The target is a lectin from Massilia sp. Root418.

Target sequence: MPLDRVNAAIGGGMREVPAELRPSPDCYIVSTESTPSVSYMFVAGVLKRIDVRQAGIRSDHGIAVGDPVAKVWRAYGRSVRAETDAYDPREQYLTVPSRDGRFGIRYETANGKIKSYYGGAWEQVQYTEGCL

Starting nanobody, numbered sequentially along the chain: QVQLQESGGGLVQAGGSLRLSCAASGYISSLRFTGWYRQAPGKEREFVAAITALGRTEYADSVKGRFTISRDNAKNTVYLQMNSLKPEDTAVYYCAAAEQPGGPDFYWGQGTQVTVSS

Structure prediction before any mutation:
């Protein structure tokens, strides 16, 4: 979905860094003033990933920020792929691919709970440092 | 809020070197993107170099091989080593930071002048 369609759907107010200042010209992340804890990653002008960092917003299997990590395992079972968090070796990425492998959801952990999660295209869900 | 303060600018002859420093206050550990931009008189601000919290680097083509960015998280400081300076490197250099690479809401320093004489 192009940025202008996304902006219209959420009522406007998106903030982004100008293209000439981006370290990666094809990739950028936007947020809104009204919901700064939700962000949207665009690659080549197309929405590829949505990140959620606040409680009260549920994923496709009903998991929200603040839920216990065990809920991810109960919801997805053997489909969960666990990896060590790039920033904190005590924490994990819990990644679940879609059935056809084109999409995915990754949950990041903190102290036994979900700290954040993001879903989208499989490649973009693998990015650990935003657009770089 | 994060505040950024540059230092190390000045006048240098072509071929010389300078090292810029950017001291950050606040929560630098949450700033996963840090970098340097520059603006020459009458021109748009342009990207120079960036380094992420995990150590990944990116450079503008015009500075590759001459400039090196580094980051010391314990000292809340980002550095730009500038070697083989050219007159076209003359600009105000700005330190910048963001919570994620490619993300919105850049924090900017006030800038430090670098002047390279021929």
């Amino acid at each position: 979905m192009p940025l202008d369609r996304v902006n219209a759907a959420i009522g406007g107010g998106m903030r982004e860094v100008p293209a000439e200042l981006r370290p990666s010209p094809d990739c950028y992340i936007v947020s809104t003033e009204s919901t700064p804890s939700v962000s949207y990653m665009f690659v080549a002008g197309v929405l590829k990933r949505i990140d959620v960092r606040q409680a009260g917003i549920r994923s496709d299997h009903g998991i929200a920020v603040g839920d216990p990590v065990a809920k991810v395992w109960r919801a997805y079972g053997r489909s969960v792929r666990a990896e060590t968090d790039a920033y904190d070796p005590r924490e994990q990425y819990l990644t679940v691919p879609s059935r056809d492998g084109r999409f995915g959801i990754r949950y990041e952990t903190a102290n036994g709970k979900i700290k954040s999660y993001y879903g989208g295209a499989w490649e973009q869900v693998q990015y650990t440092e935003g657009c770089l | 809020q994060v505040q950024l303060q540059e230092s190390g600018g000045g006048l240098v002859q072509a071929g010389g070197s300078l090292r810029l420093s950017c001291a950050a206050s606040g929560y630098i550990s949450s700033l996963r993107f840090t970098g340097w931009y520059r603006q020459a008189p009458g021109k748009e601000r342009e990207f120079v170099a960036a380094i992420t919290a995990l150590g990944r680097t990116e450079y503008a083509d015009s500075v590759k091989g001459r400039f090196t960015i580094s980051r010391d998280n314990a000292k809340n400081t980002v550095y730009l080593q500038m070697n083989s300076l050219k007159p076209e490197d003359t600009a105000v250099y700005y330190c910048a930071a963001a919570e994620q690479p490619g993300g919105p809401d850049f924090y900017w320093g006030q800038g430090t002048q670098v002047t390279v004489s021929s």

All structures and binding effects described here are inferred by computation, not measured.

## Trial 1: positions 32, 58 and 104

The binder receives R to Y at position 32 (CDR1), E to Y at position 58 (CDR2) and P to L at position 104 (CDR3). R32 rests on target Y87, E58 grazes target P23, and P104 lies against target R15, E16, I29 and V30. Predicted affinity falls. No reliable binding pose emerges, and no single replacement can be blamed.

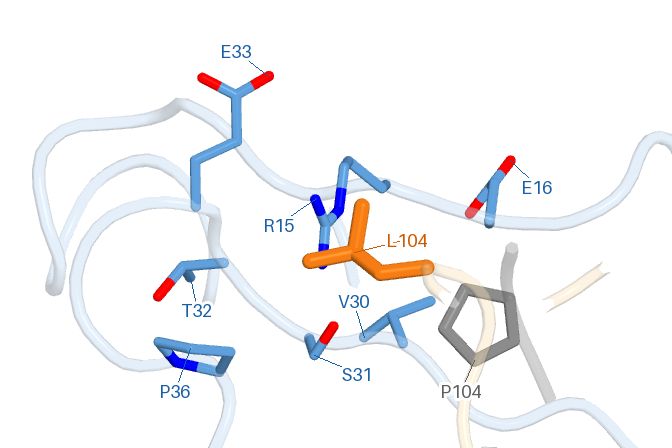
P to L at position 104, overlaid on the parent's pose near target R15, E16 and V30, with the old side chain gray, the new one orange and target residues blue. Throughout, dashed lines are the polar contacts of just the one model drawn; the discussion ignores those that don't recur across predictions.

## Trial 2: position 54

The replacement is L to W at position 54, in CDR2. L54 nestles against target A86, Y87 and E129, and its backbone hydrogen-bonds to E129. Predicted affinity falls sharply. The model cannot place this variant with confidence, perhaps because the large indole does not fit where leucine does.

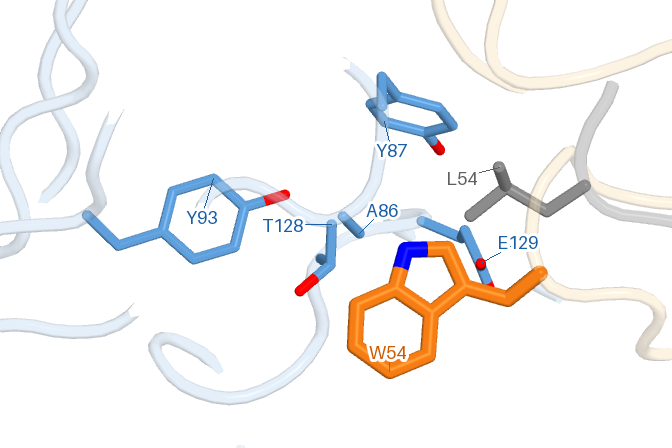
L to W at position 54, with target A86, Y87 and E129.

## Trial 3: position 53

Next door, A to V at position 53 enlarges a residue that only brushes target Y87 and E129. Predicted affinity is essentially unchanged. Valine makes fuller contact with Y87, and binder F47 gains a backbone hydrogen bond to target E20, but neither brings a clear benefit, so alanine stays.

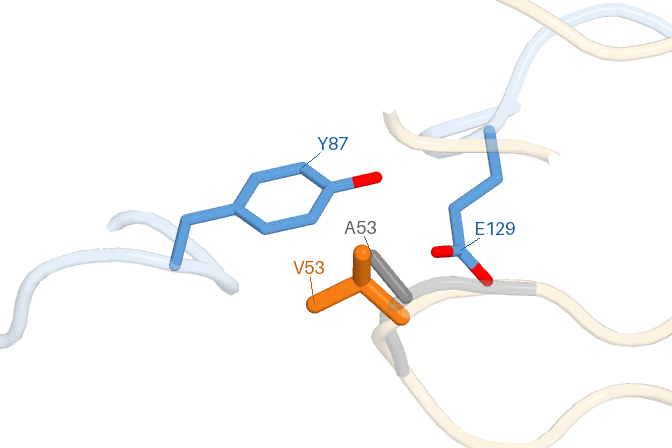
A to V at position 53, with target Y87 and E129.

## Trial 4: position 52

This trial makes T to H at position 52, in CDR2. T52 hydrogen-bonds to target E129 and fits against both E129 and L132. The predicted effect is strongly negative, leaving no dependable pose. Histidine can form hydrogen bonds, but its ring probably cannot reproduce the geometry of threonine's compact hydroxyl.

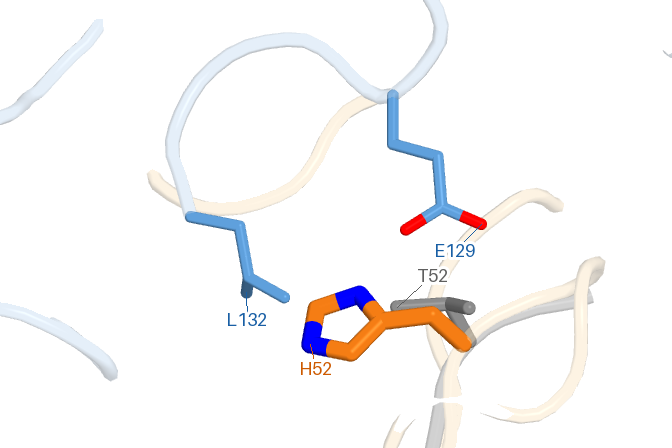
T to H at position 52, with target E129 and L132.

## Trial 5: positions 33, 54 and 104

The replacements are F to L at position 33, L to E at position 54 and P to M at position 104. F33, in CDR1, contacts target P23 and L132, while L54 and P104 sit as described above. The variant ranks far lower and has no trustworthy pose. A glutamate near target E129 could be repelled, though the combination hides each replacement's share.

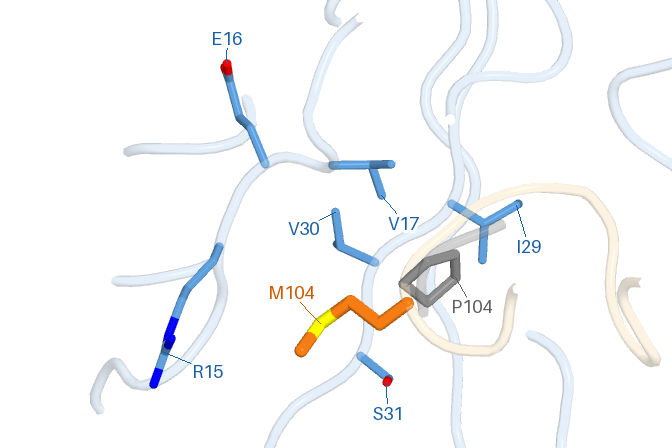
P to M at position 104, with target R15, E16, I29 and V30.

## Trial 6: position 104

Here P to E at position 104 alone alters the contact with target R15, E16, I29 and V30. Predicted affinity rises, and the variant becomes the parent sequence.

E104 touches target V30 and hydrogen-bonds to the backbone of S31, which proline's side chain cannot do. In the binder's framework, F47 gains contact with target L21 and a backbone hydrogen bond to E20. Meanwhile, binder P101 and G102 lose their backbone bonds to target C131 and I29. Removing the rigid proline may let the binder settle differently.

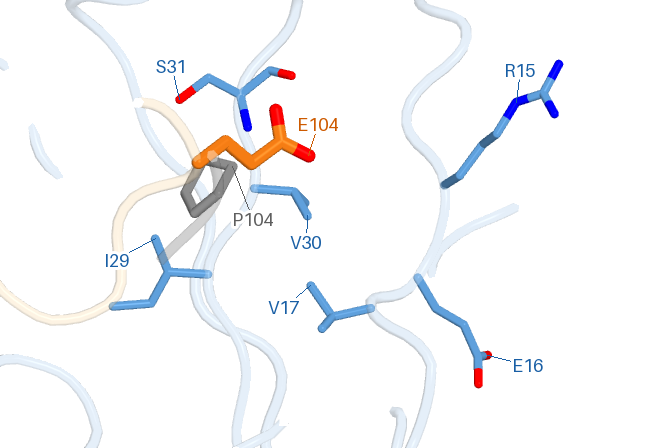
P to E at position 104, with target I29, V30 and S31.

## Trial 7: position 33

With F to Y at position 33, a hydroxyl is added to the ring lying on target P23 and L132. The modelled interaction gets weaker. Tyrosine keeps the same neighbours, so the contacts do not explain the loss, although a hydroxyl without a partner could be costly here.

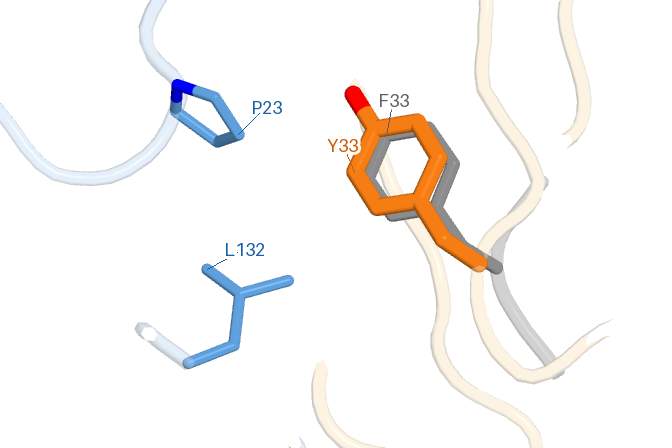
F to Y at position 33, with target P23 and L132.

## Trial 8: position 54

The replacement L to F at position 54 puts an aromatic residue where leucine meets target A86, Y87 and E129. Predicted affinity is much lower, and the binder's placement becomes uncertain. As with tryptophan, a flat, rigid ring seems a poor match for this space.

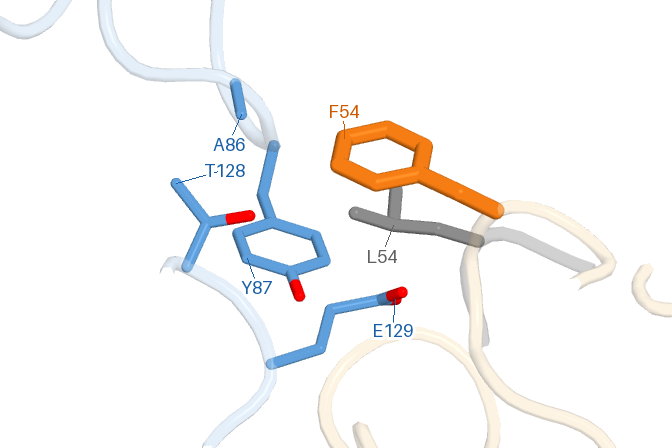
L to F at position 54, with target A86, Y87 and E129.

## Trial 9: position 54

With L to V at position 54, the side chain facing target A86, Y87 and E129 becomes shorter. The modelled interaction gets much weaker, again without a reliable pose. Since both larger and smaller hydrophobic residues do badly, leucine's particular reach and branching probably matter more than hydrophobicity alone.

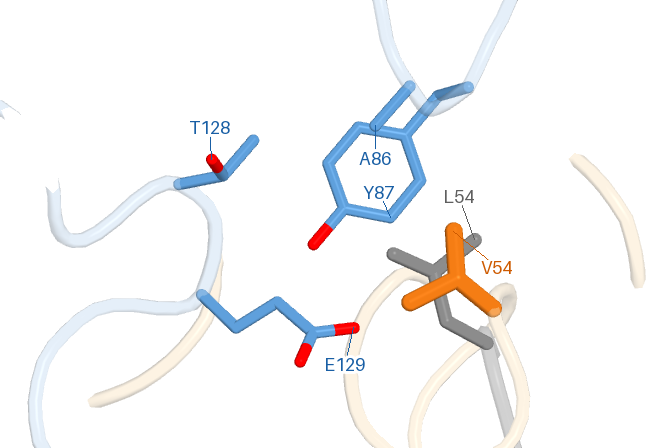
L to V at position 54, with target A86, Y87 and E129.

## Trial 10: position 31

In CDR1, L to I at position 31 changes a residue with no persistent target contact. The predicted effect is positive, and this becomes the parent sequence.

Isoleucine also stays off the target. However, the backbone of binder A53 now hydrogen-bonds to target E129, binder Q100 hydrogen-bonds to target R53, and binder R32 is no longer near the like-charged target K115. The effect is presumably indirect, through the positioning of the loops.

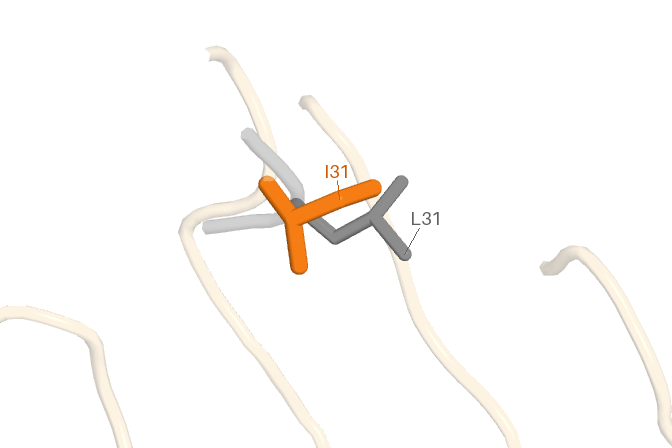
L to I at position 31, with no target residue near enough to be drawn.

## Trial 11: position 100

In CDR3, Q to I at position 100 replaces a residue that leans on target R53 and hydrogen-bonds to it. The variant ranks about level and is not kept. Isoleucine preserves the contact without the bond, and binder R32 again approaches target K115. That hydrogen bond therefore appears dispensable.

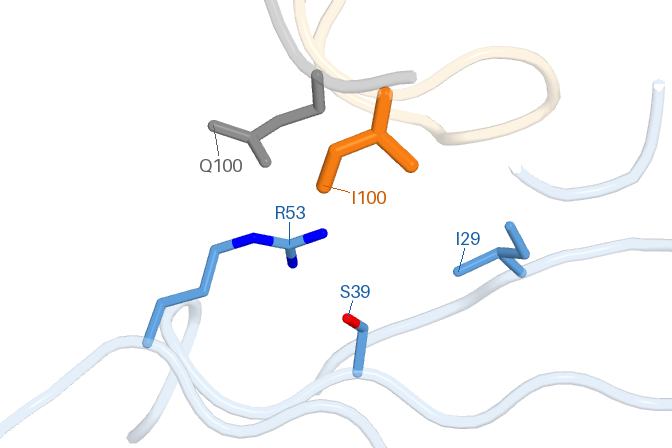
Q to I at position 100, with target I29, S39 and R53.

## Trial 12: position 52

The replacement T to I at position 52 removes the hydroxyl from the residue that bonds to target E129 and touches L132. Predicted affinity falls steeply, and no convincing pose is found. Isoleucine branches like threonine but is larger and nonpolar. Taken with histidine, this suggests a need for a small hydrogen-bond donor.

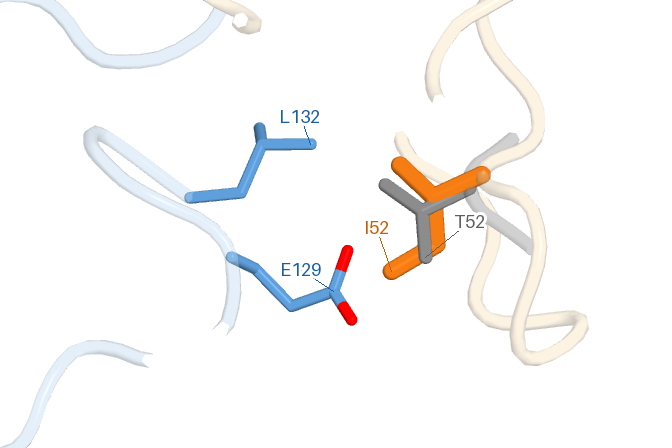
T to I at position 52, with target E129 and L132.

## Trial 13: positions 58, 101 and 102

This trial combines E to L at position 58, P to E at position 101 and G to T at position 102. In the parent sequence, E58 contacts target L132, P101 contacts target E129, and G102 skims target E129, C131 and L132. Predicted affinity is lower.

L58 keeps L132, E101 meets E129, G130 and L132, and T102 reaches target I29, while binder A53 loses its backbone bond to E129. Another acid beside E129 may be unfavorable, but that replacement is not isolated.

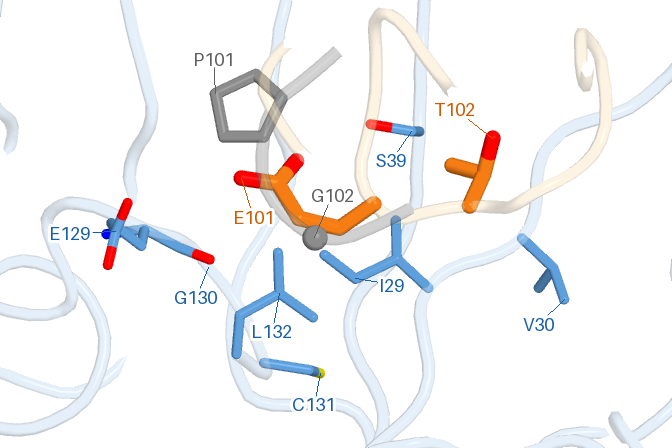
P to E at position 101 and G to T at position 102, with the old binder overlaid on the new pose near target I29, E129, G130 and L132.

## Trial 14: position 104

E to P at position 104 restores the starting residue, where glutamate now only lightly touches target I29, S39 and R53. The predicted effect is negative.

Proline itself makes only faint contacts. The backbone bonds from binder P101 and G102 return, but binder F47 loses contact with target L21 and R22, and binder Q100 loses its bond to target R53. As in trial 6, the arrangement without proline seems preferable despite lacking those CDR3 backbone bonds.

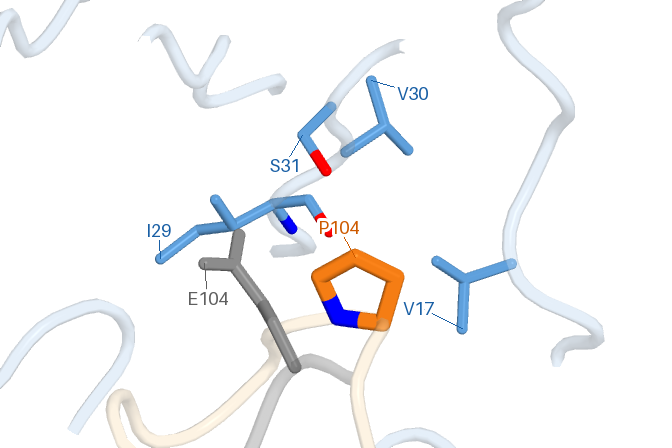
E to P at position 104, with the old binder overlaid on the new pose near target V17, I29, V30 and S31.

## Trial 15: position 56

In CDR2, R to K at position 56 exchanges a residue that touches target L132 and hydrogen-bonds to its backbone. Predicted affinity holds roughly steady. Lysine reproduces both interactions, so either long, basic side chain seems to serve. Arginine is retained.

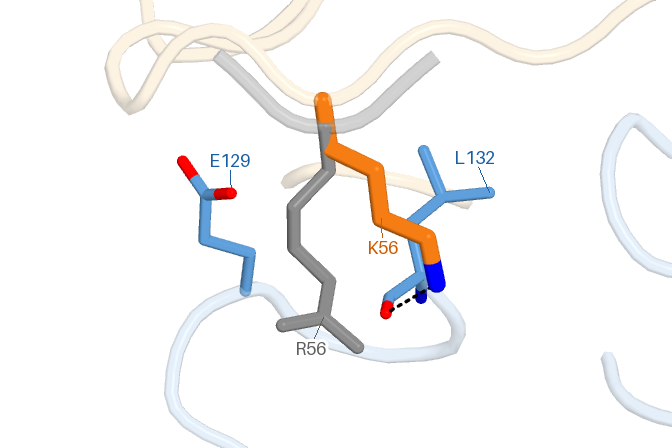
R to K at position 56, with target E129 and L132.

## Trial 16: position 53

The replacement is A to L at position 53, where alanine now rests on target Y87 and bonds through its backbone to target E129. The variant ranks lower. Leucine keeps both interactions, while binder R32 comes near target K115 again. That also happens without a penalty in trial 11, so a likelier inference is that this site tolerates valine's bulk but not leucine's.

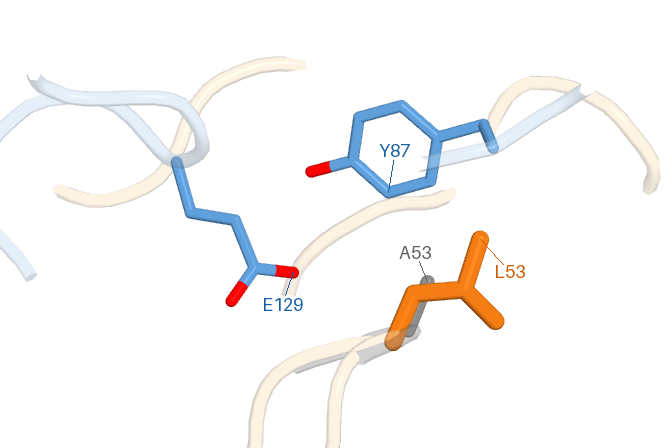
A to L at position 53, with target Y87 and E129.

## Trial 17: positions 32, 33 and 58

The binder receives R to K at position 32, F to Y at position 33 and E to R at position 58. R32 contacts target Y87, F33 contacts target P23 and L132, and E58 also touches L132. The modelled interaction gets stronger, giving a new parent sequence.

K32 and Y33 keep their predecessors' contacts. R58 spans P23 and L132 and hydrogen-bonds to the L132 backbone, a bond that binder R56 gives up. Binder Y37 and A53 also lose hydrogen bonds, to target L21 and E129 respectively. A positive charge plausibly suits the acidic end of the target chain, and Y33 alone is unfavorable in trial 7, but the gain can only be credited to the combination.

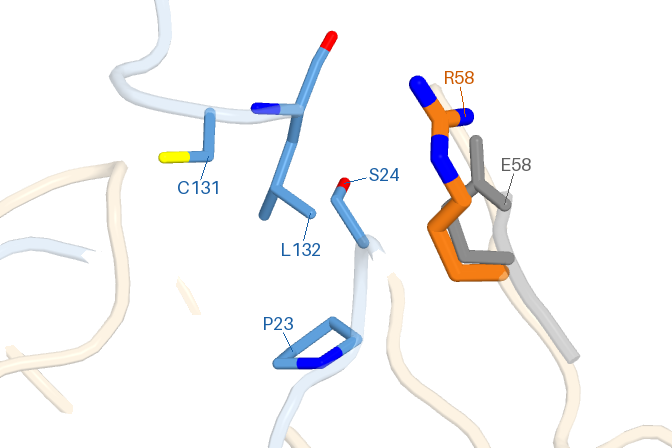
E to R at position 58, with target P23 and L132.

## Trial 18: position 104

E to K at position 104 reverses the charge of a residue that now lies on target I29 and hydrogen-bonds to target S39. Predicted affinity is higher, and the replacement is kept.

Lysine retains I29 and hydrogen-bonds to target S31, despite sitting near the positive target R53. Simple charge pairing does not explain the gain. Since both glutamate and lysine outrank proline, flexibility and a polar tip may matter more.

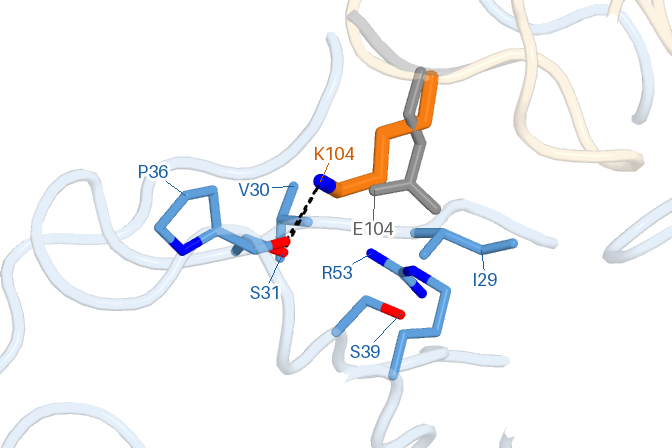
E to K at position 104, with target I29, S31, S39 and R53.

## What the predictions favor

The best design comes from trial 18. It carries I31, K32, Y33, R58 and K104, has a confidently modelled interface, and ranks far higher than the start.

Final sequence: QVQLQESGGGLVQAGGSLRLSCAASGYISSIKYTGWYRQAPGKEREFVAAITALGRTRYADSVKGRFTISRDNAKNTVYLQMNSLKPEDTAVYYCAAAEQPGGKDFYWGQGTQVTVSS

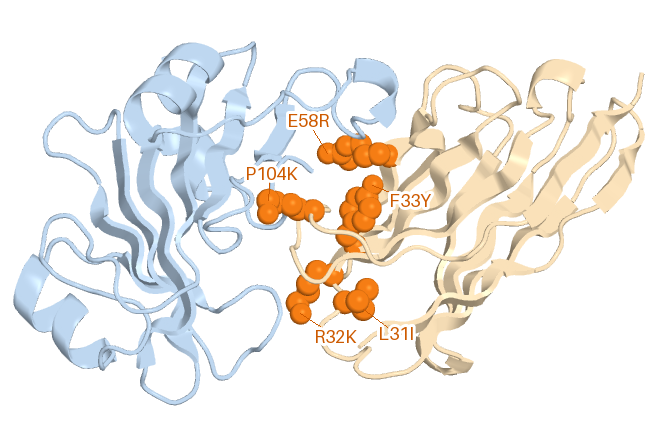
The final complex, with the target pale blue, the binder pale orange and side chains that differ from the start as orange spheres.

The predictions favor a precise CDR2 fit around target A86, Y87, E129 and L132: threonine at binder position 52, a small residue at 53, leucine at 54 and a long, basic residue at 56. Target P23 and L132 are covered by an aromatic ring at binder position 33 and by R58, with tyrosine and arginine supported only in combination with K32. Binder framework residues Y37, R45, E46 and F47, never varied here, cover the target stretch from E20 to P23.

In CDR3, the predictions favor a flexible polar residue at position 104, preferably lysine, beside target I29 and S31, while position 100 accepts glutamine or isoleucine. Isoleucine at binder position 31 appears to help from outside the interface. They argue against larger side chains at 52, aromatic or shorter ones at 54, leucine at 53, tyrosine introduced alone at 33, and proline at 104.